A nanobody against a bacterial bS18 acetyltransferase

A tryptophan, set in a loop between an arginine and a serine, is the most distinctive residue on this stretch of the target, the [ribosomal protein bS18]-alanine N-acetyltransferase of Alphaproteobacteria. The binder was a 113-residue nanobody, numbered here sequentially rather than by an antibody scheme. All structures and shifts in binding described below were predicted by computation, and none was measured.

Target sequence: MKLAEPADAALLAAIHAASFAPLERWSDASFSELLGMNGTQALVSGEEGFVMLRLTGDEAEIITLAVRPDFRRAGLGRALMEAAMRVAAIQGGAVMFLEVAEGNEAARRLYASLGFEEVGRRKNYYPDGQAARVLRFPLVGEG

Starting nanobody: DVQLVESGGGLVQPGGSLRLSCAASESISRFQMMAWYRQGPGEQRELVAVIRLAGDTNYADSVKGRFTISRDNAKNMVYLLMSNLRPEDTAVYYCNRLRGGPWGQGTQVTVSS

Co-folded model of the target and the binder:
């Protein structure tokens, strides 16, 4: 697993396109701009998956997680998330937040298994009317 | 959280044009994808148009060639120029990030025939 470079924008776009519906896909130009933004990083595993995170101050946020369908059985999503959590912690992150659709049981199970805890719920958040669960993980030990 | 205020809707005749505006409460340059959705009575929101931070766009087939989405990141505005309107375009129009978020009240577009 490696930290994406600006030259990897097309690779990230290809993985994203394999994982998302046509209107939801991000272009290589869009990934190039994201990789240039302060505090934004991506970790990529071969051509198989990536996670993108943003660190602002001491708060980290998962921007997107994409795994090619053929590789979802291999626990790659978990490995990418664990790597993102470690990178955020090393870079001074104290806490990581993410939002997940209430009906996305597979993702919710993954995040619970990683130790994320629900700290909020936002009604009617997604275009289909689903609520979002707001999840939090402390990246530093408890005092 | 971003707050979004849609405006520019109204009553138009078939074949008419409208320009919808969406004002955001914070910088939209942080959001990779902005979108317009529409919702008819008793229906779920339908994705209509998408614009990415780099400016590239995509459209639902039902509006392709008639609608144009644009964004002004400096003004925190997203626009939808609608041309050659049809009765089937009648709906409440919403803007948001593609993946969702807090929704505004929307703006009603009514095509009279």
């Amino acid at each position: 697993m490696k930290l994406a470079e600006p030259a990897d924008a097309a690779l990230l776009a290809a993985i994203h396109a394999a994982s998302f519906a046509p209107l939801e896909r991000w272009s290589d130009a869009s990934f190039s701009e994201l990789l240039g933004m302060n505090g934004t990083q991506a970790l990529v595993s071969g051509e198989e998956g990536f996670v993108m995170l943003r660190l602002t101050g001491d708060e980290a946020e998962i921007i997107t997680l994409a795994v090619r369908p053929d590789f979802r059985r291999a626990g790659l999503g978990r490995a990418l998330m664990e790597a993102a959590m470690r990178v955020a912690a090393i870079q001074g992150g104290a806490v990581m937040f993410l939002e997940v659709a209430e009906g996305n049981e597979a993702a919710r199970r993954l995040y619970a298994s990683l130790g994320f805890e629900e700290v909020g719920r936002r009604k009617n958040y997604y275009p289909d009317g689903q609520a979002a669960r707001v999840l939090r993980f402390p990246l530093v030990g408890e005092g | 959280d971003v707050q979004l205020v849609e405006s520019g809707g109204g009553l138009v005749q078939p074949g008419g044009s409208l320009r919808l505006s969406c004002a955001a409460s914070e910088s939209i340059s942080r959001f990779q994808m902005m979108a317009w959705y529409r919702q008819g009575p008793g229906e779920q929101r339908e994705l209509v148009a998408v614009i990415r931070l780099a400016g590239d766009t995509n459209y639902a087939d039902s509006v392709k060639g008639r609608f144009t989405i644009s964004r002004d990141n400096a003004k925190n505005m997203v626009y939808l120029l609608m041309s050659n309107l049809r009765p089937e375009d009648t709906a409440v129009y919403y803007c948001n990030r593609l993946r969702g978020g807090p929704w505004g009240q929307g703006t009603q577009v009514t095509v009279s025939s």

Each round altered the best design so far, the parent sequence, and was compared with it. At the outset, the nanobody could not be placed reliably on the target.

Round 1 made Q32K+L53K+N58F, the first in CDR1 and the others in CDR2. None of the original residues had contacts that could be trusted. The variant scored below the parent sequence. Its position was still uncertain, and the loss could not be assigned to any one change.

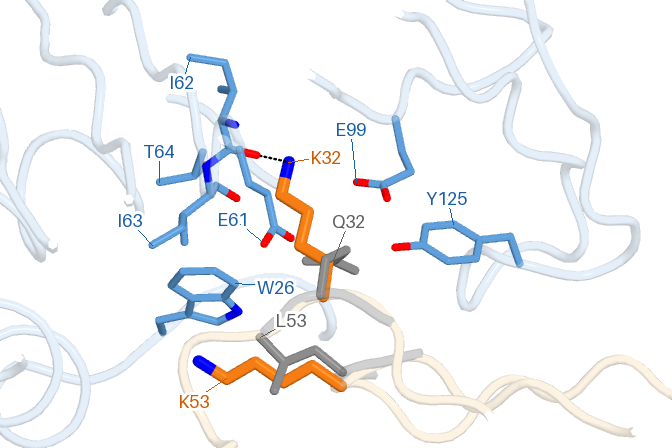
Q32K and L53K near target W26, E61, I63 and E99, with the old binder laid onto the new pose, old side chains gray, new ones orange and target residues blue. Here and below, any dashes link polar atoms that lie close in one sampled model; the text goes by what most predictions agree on, which may be fewer bonds.

Round 2 tried G100W in CDR3, where the glycine had no established partner. Computed binding went down. The tryptophan brought a large aromatic surface but no dependable docking, so there were no contacts to explain the result.

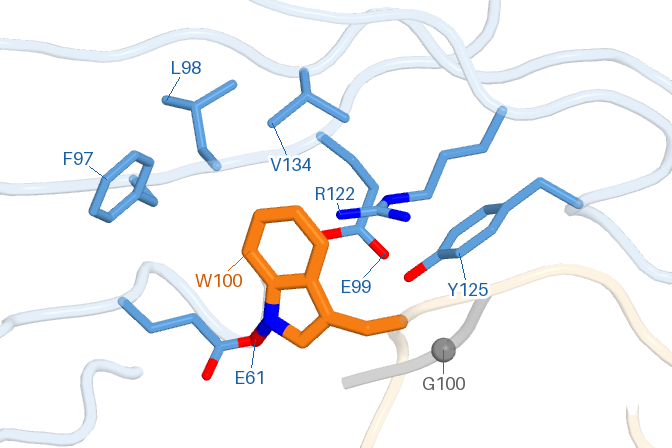
G100W near target F97, E99, R122 and Y125, with the old binder laid onto the new pose.

Round 3 moved to the neighboring glycine, likewise without known contacts, with G101N. This design ranked lower. The complex remained ill-defined and offered no structural reason.

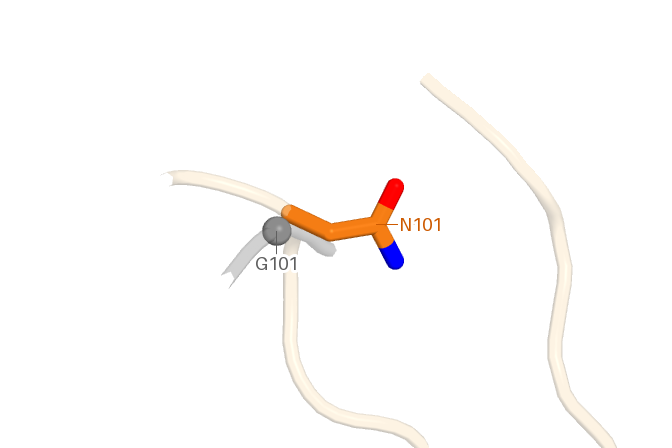
G101N, with the old binder laid onto the new pose and no target residue close enough to draw.

In round 4, R97A removed a long, positive CDR3 side chain whose partners were unknown. The modelled interaction got weaker. Again no placement was convincing, and the starting design remained the parent sequence.

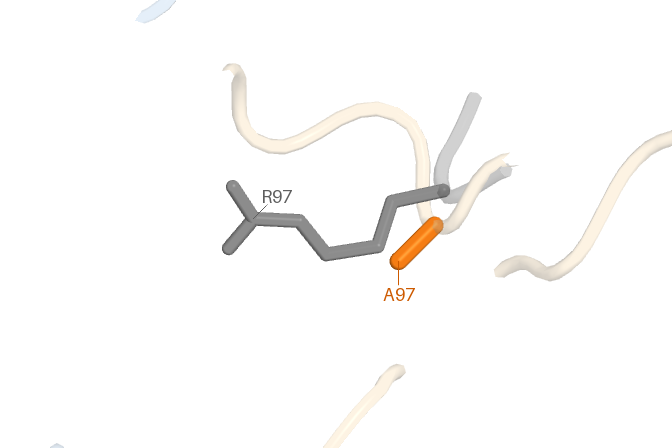
R97A, with the old binder laid onto the new pose and no target residue within drawing range.

Round 5 made the single change Q32Y, at the CDR1 glutamine that had no assignable contacts. It scored above the parent sequence and was kept. The nanobody now had a credible position, with Y32 resting against target W26, L34, M37 and I63. These residues form a hydrophobic patch, which a broad aromatic ring probably covered better than a flexible, polar glutamine could.

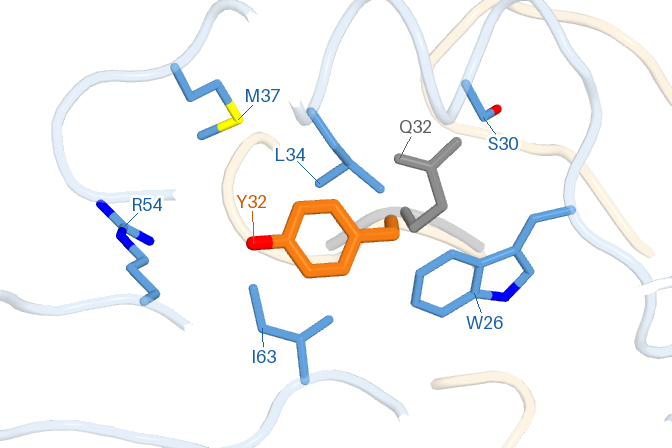
Q32Y among target W26, L34, M37 and I63.

Round 6 combined D56E+N58Q+Y59F in CDR2. Binder D56 had been hydrogen-bonded to target S27, while N58 lay against target L23 and Y59 only grazed it. The combination ranked lower and was dropped. Although each change was conservative, the docking became uncertain, and no single culprit could be identified.

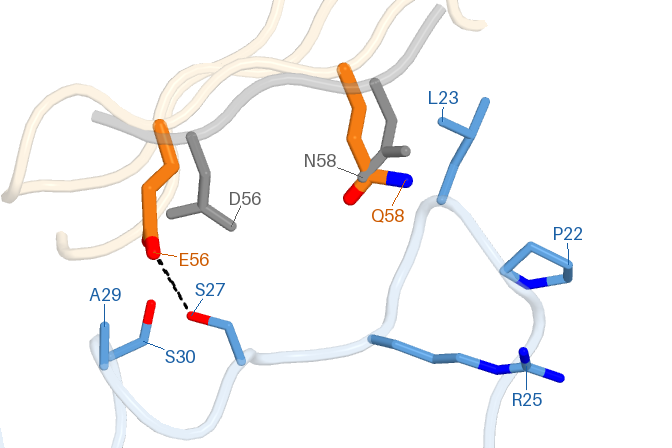
D56E and N58Q near target L23, R25, S27 and S30.

Round 7 tested R52G+D56E+N58Q. Binder R52 had hydrogen-bonded to the backbone of target L23 and R25, with D56 bonded to S27 and N58 against L23 as before. Computed binding went up sharply, and all three changes were carried forward. G52 just brushed target S30. E56 lay against S27 and hydrogen-bonded to both S27 and S30, while Q58 kept the L23 contact and bonded to the backbone of R25. Binder M33 lost its contact with target E24.

Removing the arginine may have made room for the longer glutamate and glutamine to engage this loop and the helix after it. The same pair had fared differently in round 6, which suggests that context mattered, but that round also carried Y59F, so R52G cannot be credited alone.

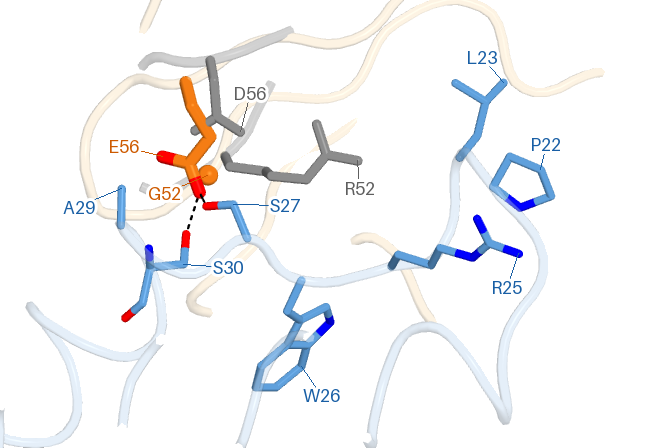
R52G and D56E near target L23, R25, W26, S27 and S30.

Round 8 tried Y32R. In the parent sequence, the tyrosine covered target W26, L34, M37 and I63 and also hydrogen-bonded to E61. The modelled interaction got much weaker. No reliable arrangement of the complex remained. Arginine might in principle pair with E61, but a charged group was probably a poor substitute for a ring on so hydrophobic a surface. The lysine of round 1 fits that reading, though it came with other changes.

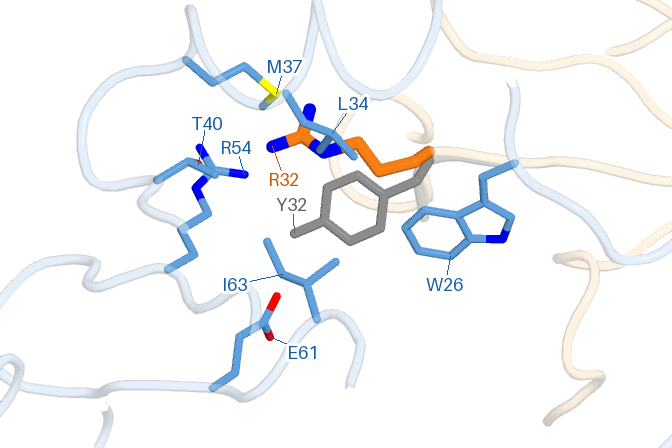
Y32R near target W26, L34, M37, E61 and I63, with the variant laid onto the earlier design's pose.

Round 9 touched all three CDRs with M33S+E56Q+R99K. Binder M33 had leaned on target W26, E56 had bonded to S27 and S30, and R99 had skimmed Y125, Y126 and P127. The result scored far below the parent sequence. The nanobody's position was no longer well defined. Less nonpolar cover for W26 or the loss of the carboxylate beside the serines could have been responsible, but the changes were not separated.

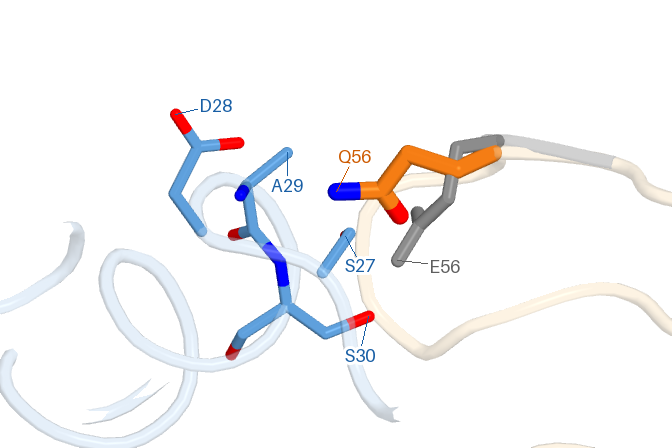
E56Q near target S27, D28, A29 and S30, with the variant laid onto the earlier design's pose.

Round 10 made G101D in CDR3, where the glycine now shared a main-chain hydrogen bond with target Y125. Computed binding fell steeply. The variant could not be docked with confidence. Aspartate retains the atoms needed for that bond, so the trouble may have been its side chain crowding a close approach or restricting the loop's shape.

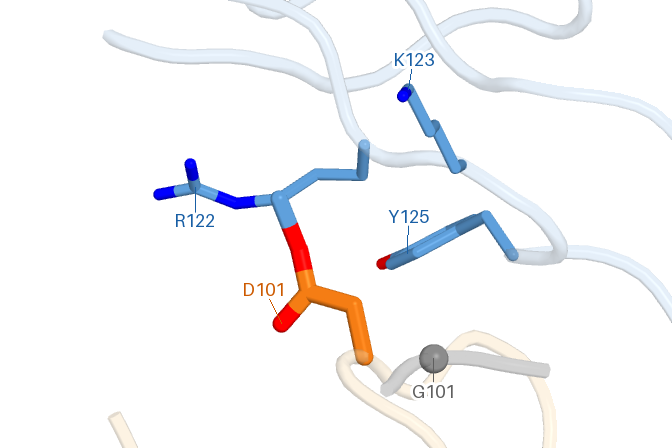
G101D near target R122, K123 and Y125.

In round 11, R99G removed the CDR3 arginine that made only glancing contact with target Y125, Y126 and P127. The design ranked higher and became the parent sequence. G99 still lightly touched Y126 and P127, so the contacts did not explain the gain. Possibly the arginine had contributed little, and glycine let the loop settle more comfortably.

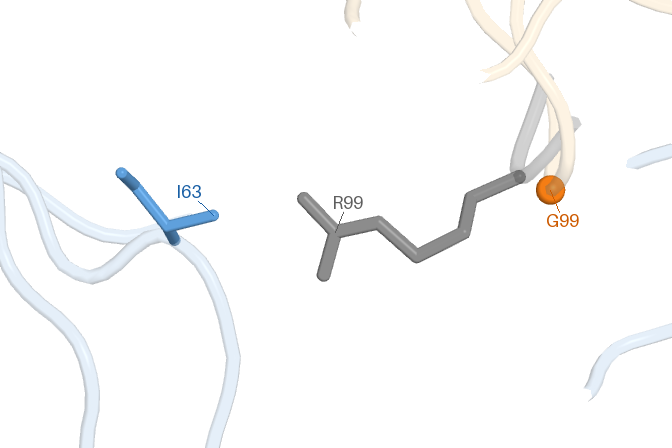
R99G with target I63.

Round 12 tested G101R, again at the glycine bonded to the backbone of target Y125. It scored well below the parent sequence. The placement once more became unreliable. With asparagine, aspartate and arginine all losing here, the likelier cause was the presence of a side chain rather than its charge.

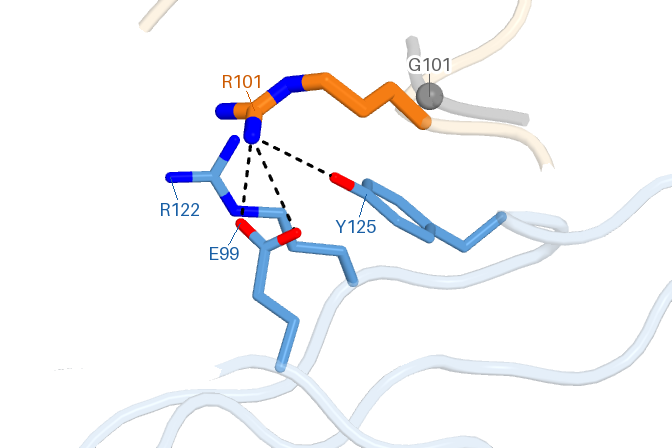
G101R near target E99, R122 and Y125.

Round 13 made G52K in CDR2, where the glycine only brushed target S30. The modelled interaction weakened greatly. The lysine made just marginal contact with S27 and S30. Binder A54 gained a backbone hydrogen bond to target E33, but L53 came away from target L34, A54 from A29, and E56 no longer lay snugly against S27. A long side chain seems to have pushed CDR2 out of its close fit, consistent with the gain when R52 was removed in round 7.

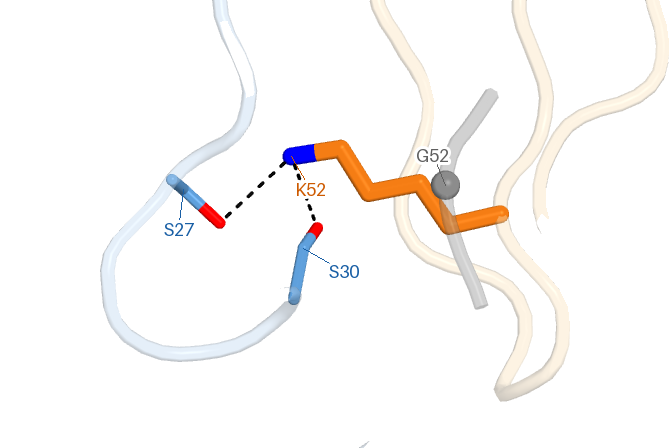
G52K beside target S27 and S30.

Round 14 tried E56N, replacing the glutamate that rested on target S27 and bonded to S27 and S30. Computed binding went down. Asparagine still hydrogen-bonded to both serines, but the close packing on S27 disappeared, as did that of binder L53 on target L34 and A54 on A29. Glutamate's length and charge together may have allowed those bonds without displacing the rest of the loop.

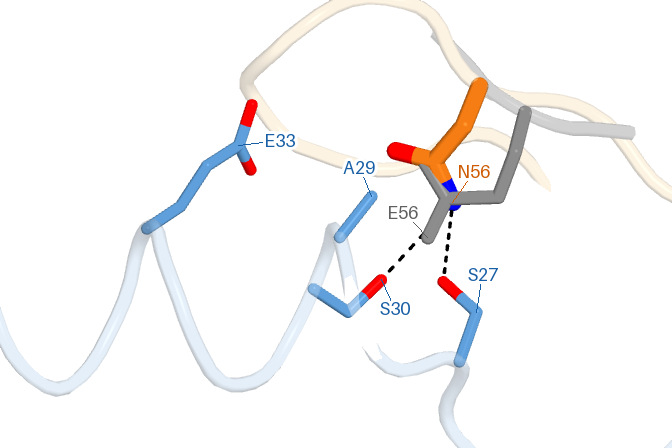
E56N near target S27, A29, S30 and E33.

Round 15 made L98F in CDR3, where the leucine sat against target E24. The variant ranked far lower. Phenylalanine touched the same residue, so the contacts left the drop unexplained, though a larger, rigid ring may have fitted poorly there.

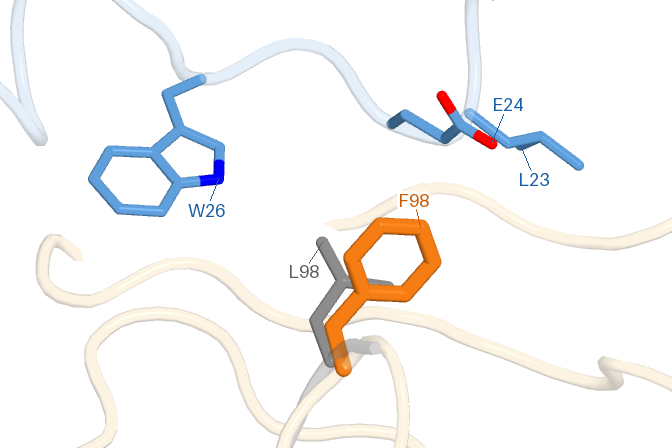
L98F near target L23, E24 and W26.

The best design overall was that of round 11, carrying Q32Y+R52G+D56E+N58Q+R99G. It ranked far above the start and had a confidently predicted interface.

Final nanobody: DVQLVESGGGLVQPGGSLRLSCAASESISRFYMMAWYRQGPGEQRELVAVIGLAGETQYADSVKGRFTISRDNAKNMVYLLMSNLRPEDTAVYYCNRLGGGPWGQGTQVTVSS

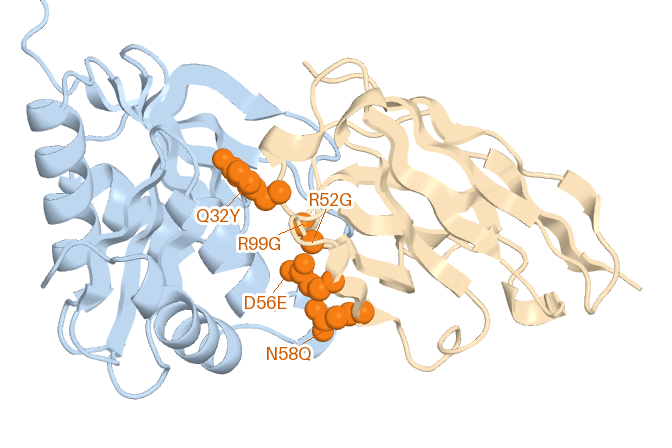
The whole final complex, with the target pale blue, the binder pale orange and side chains that differ from the start as orange spheres.

For this target, the predictions favor an aromatic residue at binder position 32, over the hydrophobic patch of target L34, M37 and I63, with M33 beside it covering target W26 and S30. In CDR2 they favor glycine at 52, glutamate at 56 for target S27 and S30, and glutamine at 58 for the backbone of target R25, an arrangement that lets L53 and A54 lie along the target helix at A29, E33 and L34.

In CDR3, the predictions favor leucine at 98 against target E24 and glycines at 99 and 101, the latter bonding to the backbone of target Y125. Binder R97 forms a salt bridge with target E99 and a hydrogen bond to Y125, on which P102 rests. The framework also contributes in the model, although these positions were never varied: binder Y37, R45 and W103 gather around target P127, W103 bonds to the backbone of N124 and Y125, Q44 meets D128, L47 meets L23, and D1 pairs with R122. The changes to avoid, by these predictions, are a positive charge at 32, a long side chain at 52, a shorter amide at 56, a bulky ring at 98 and an added side chain at 101.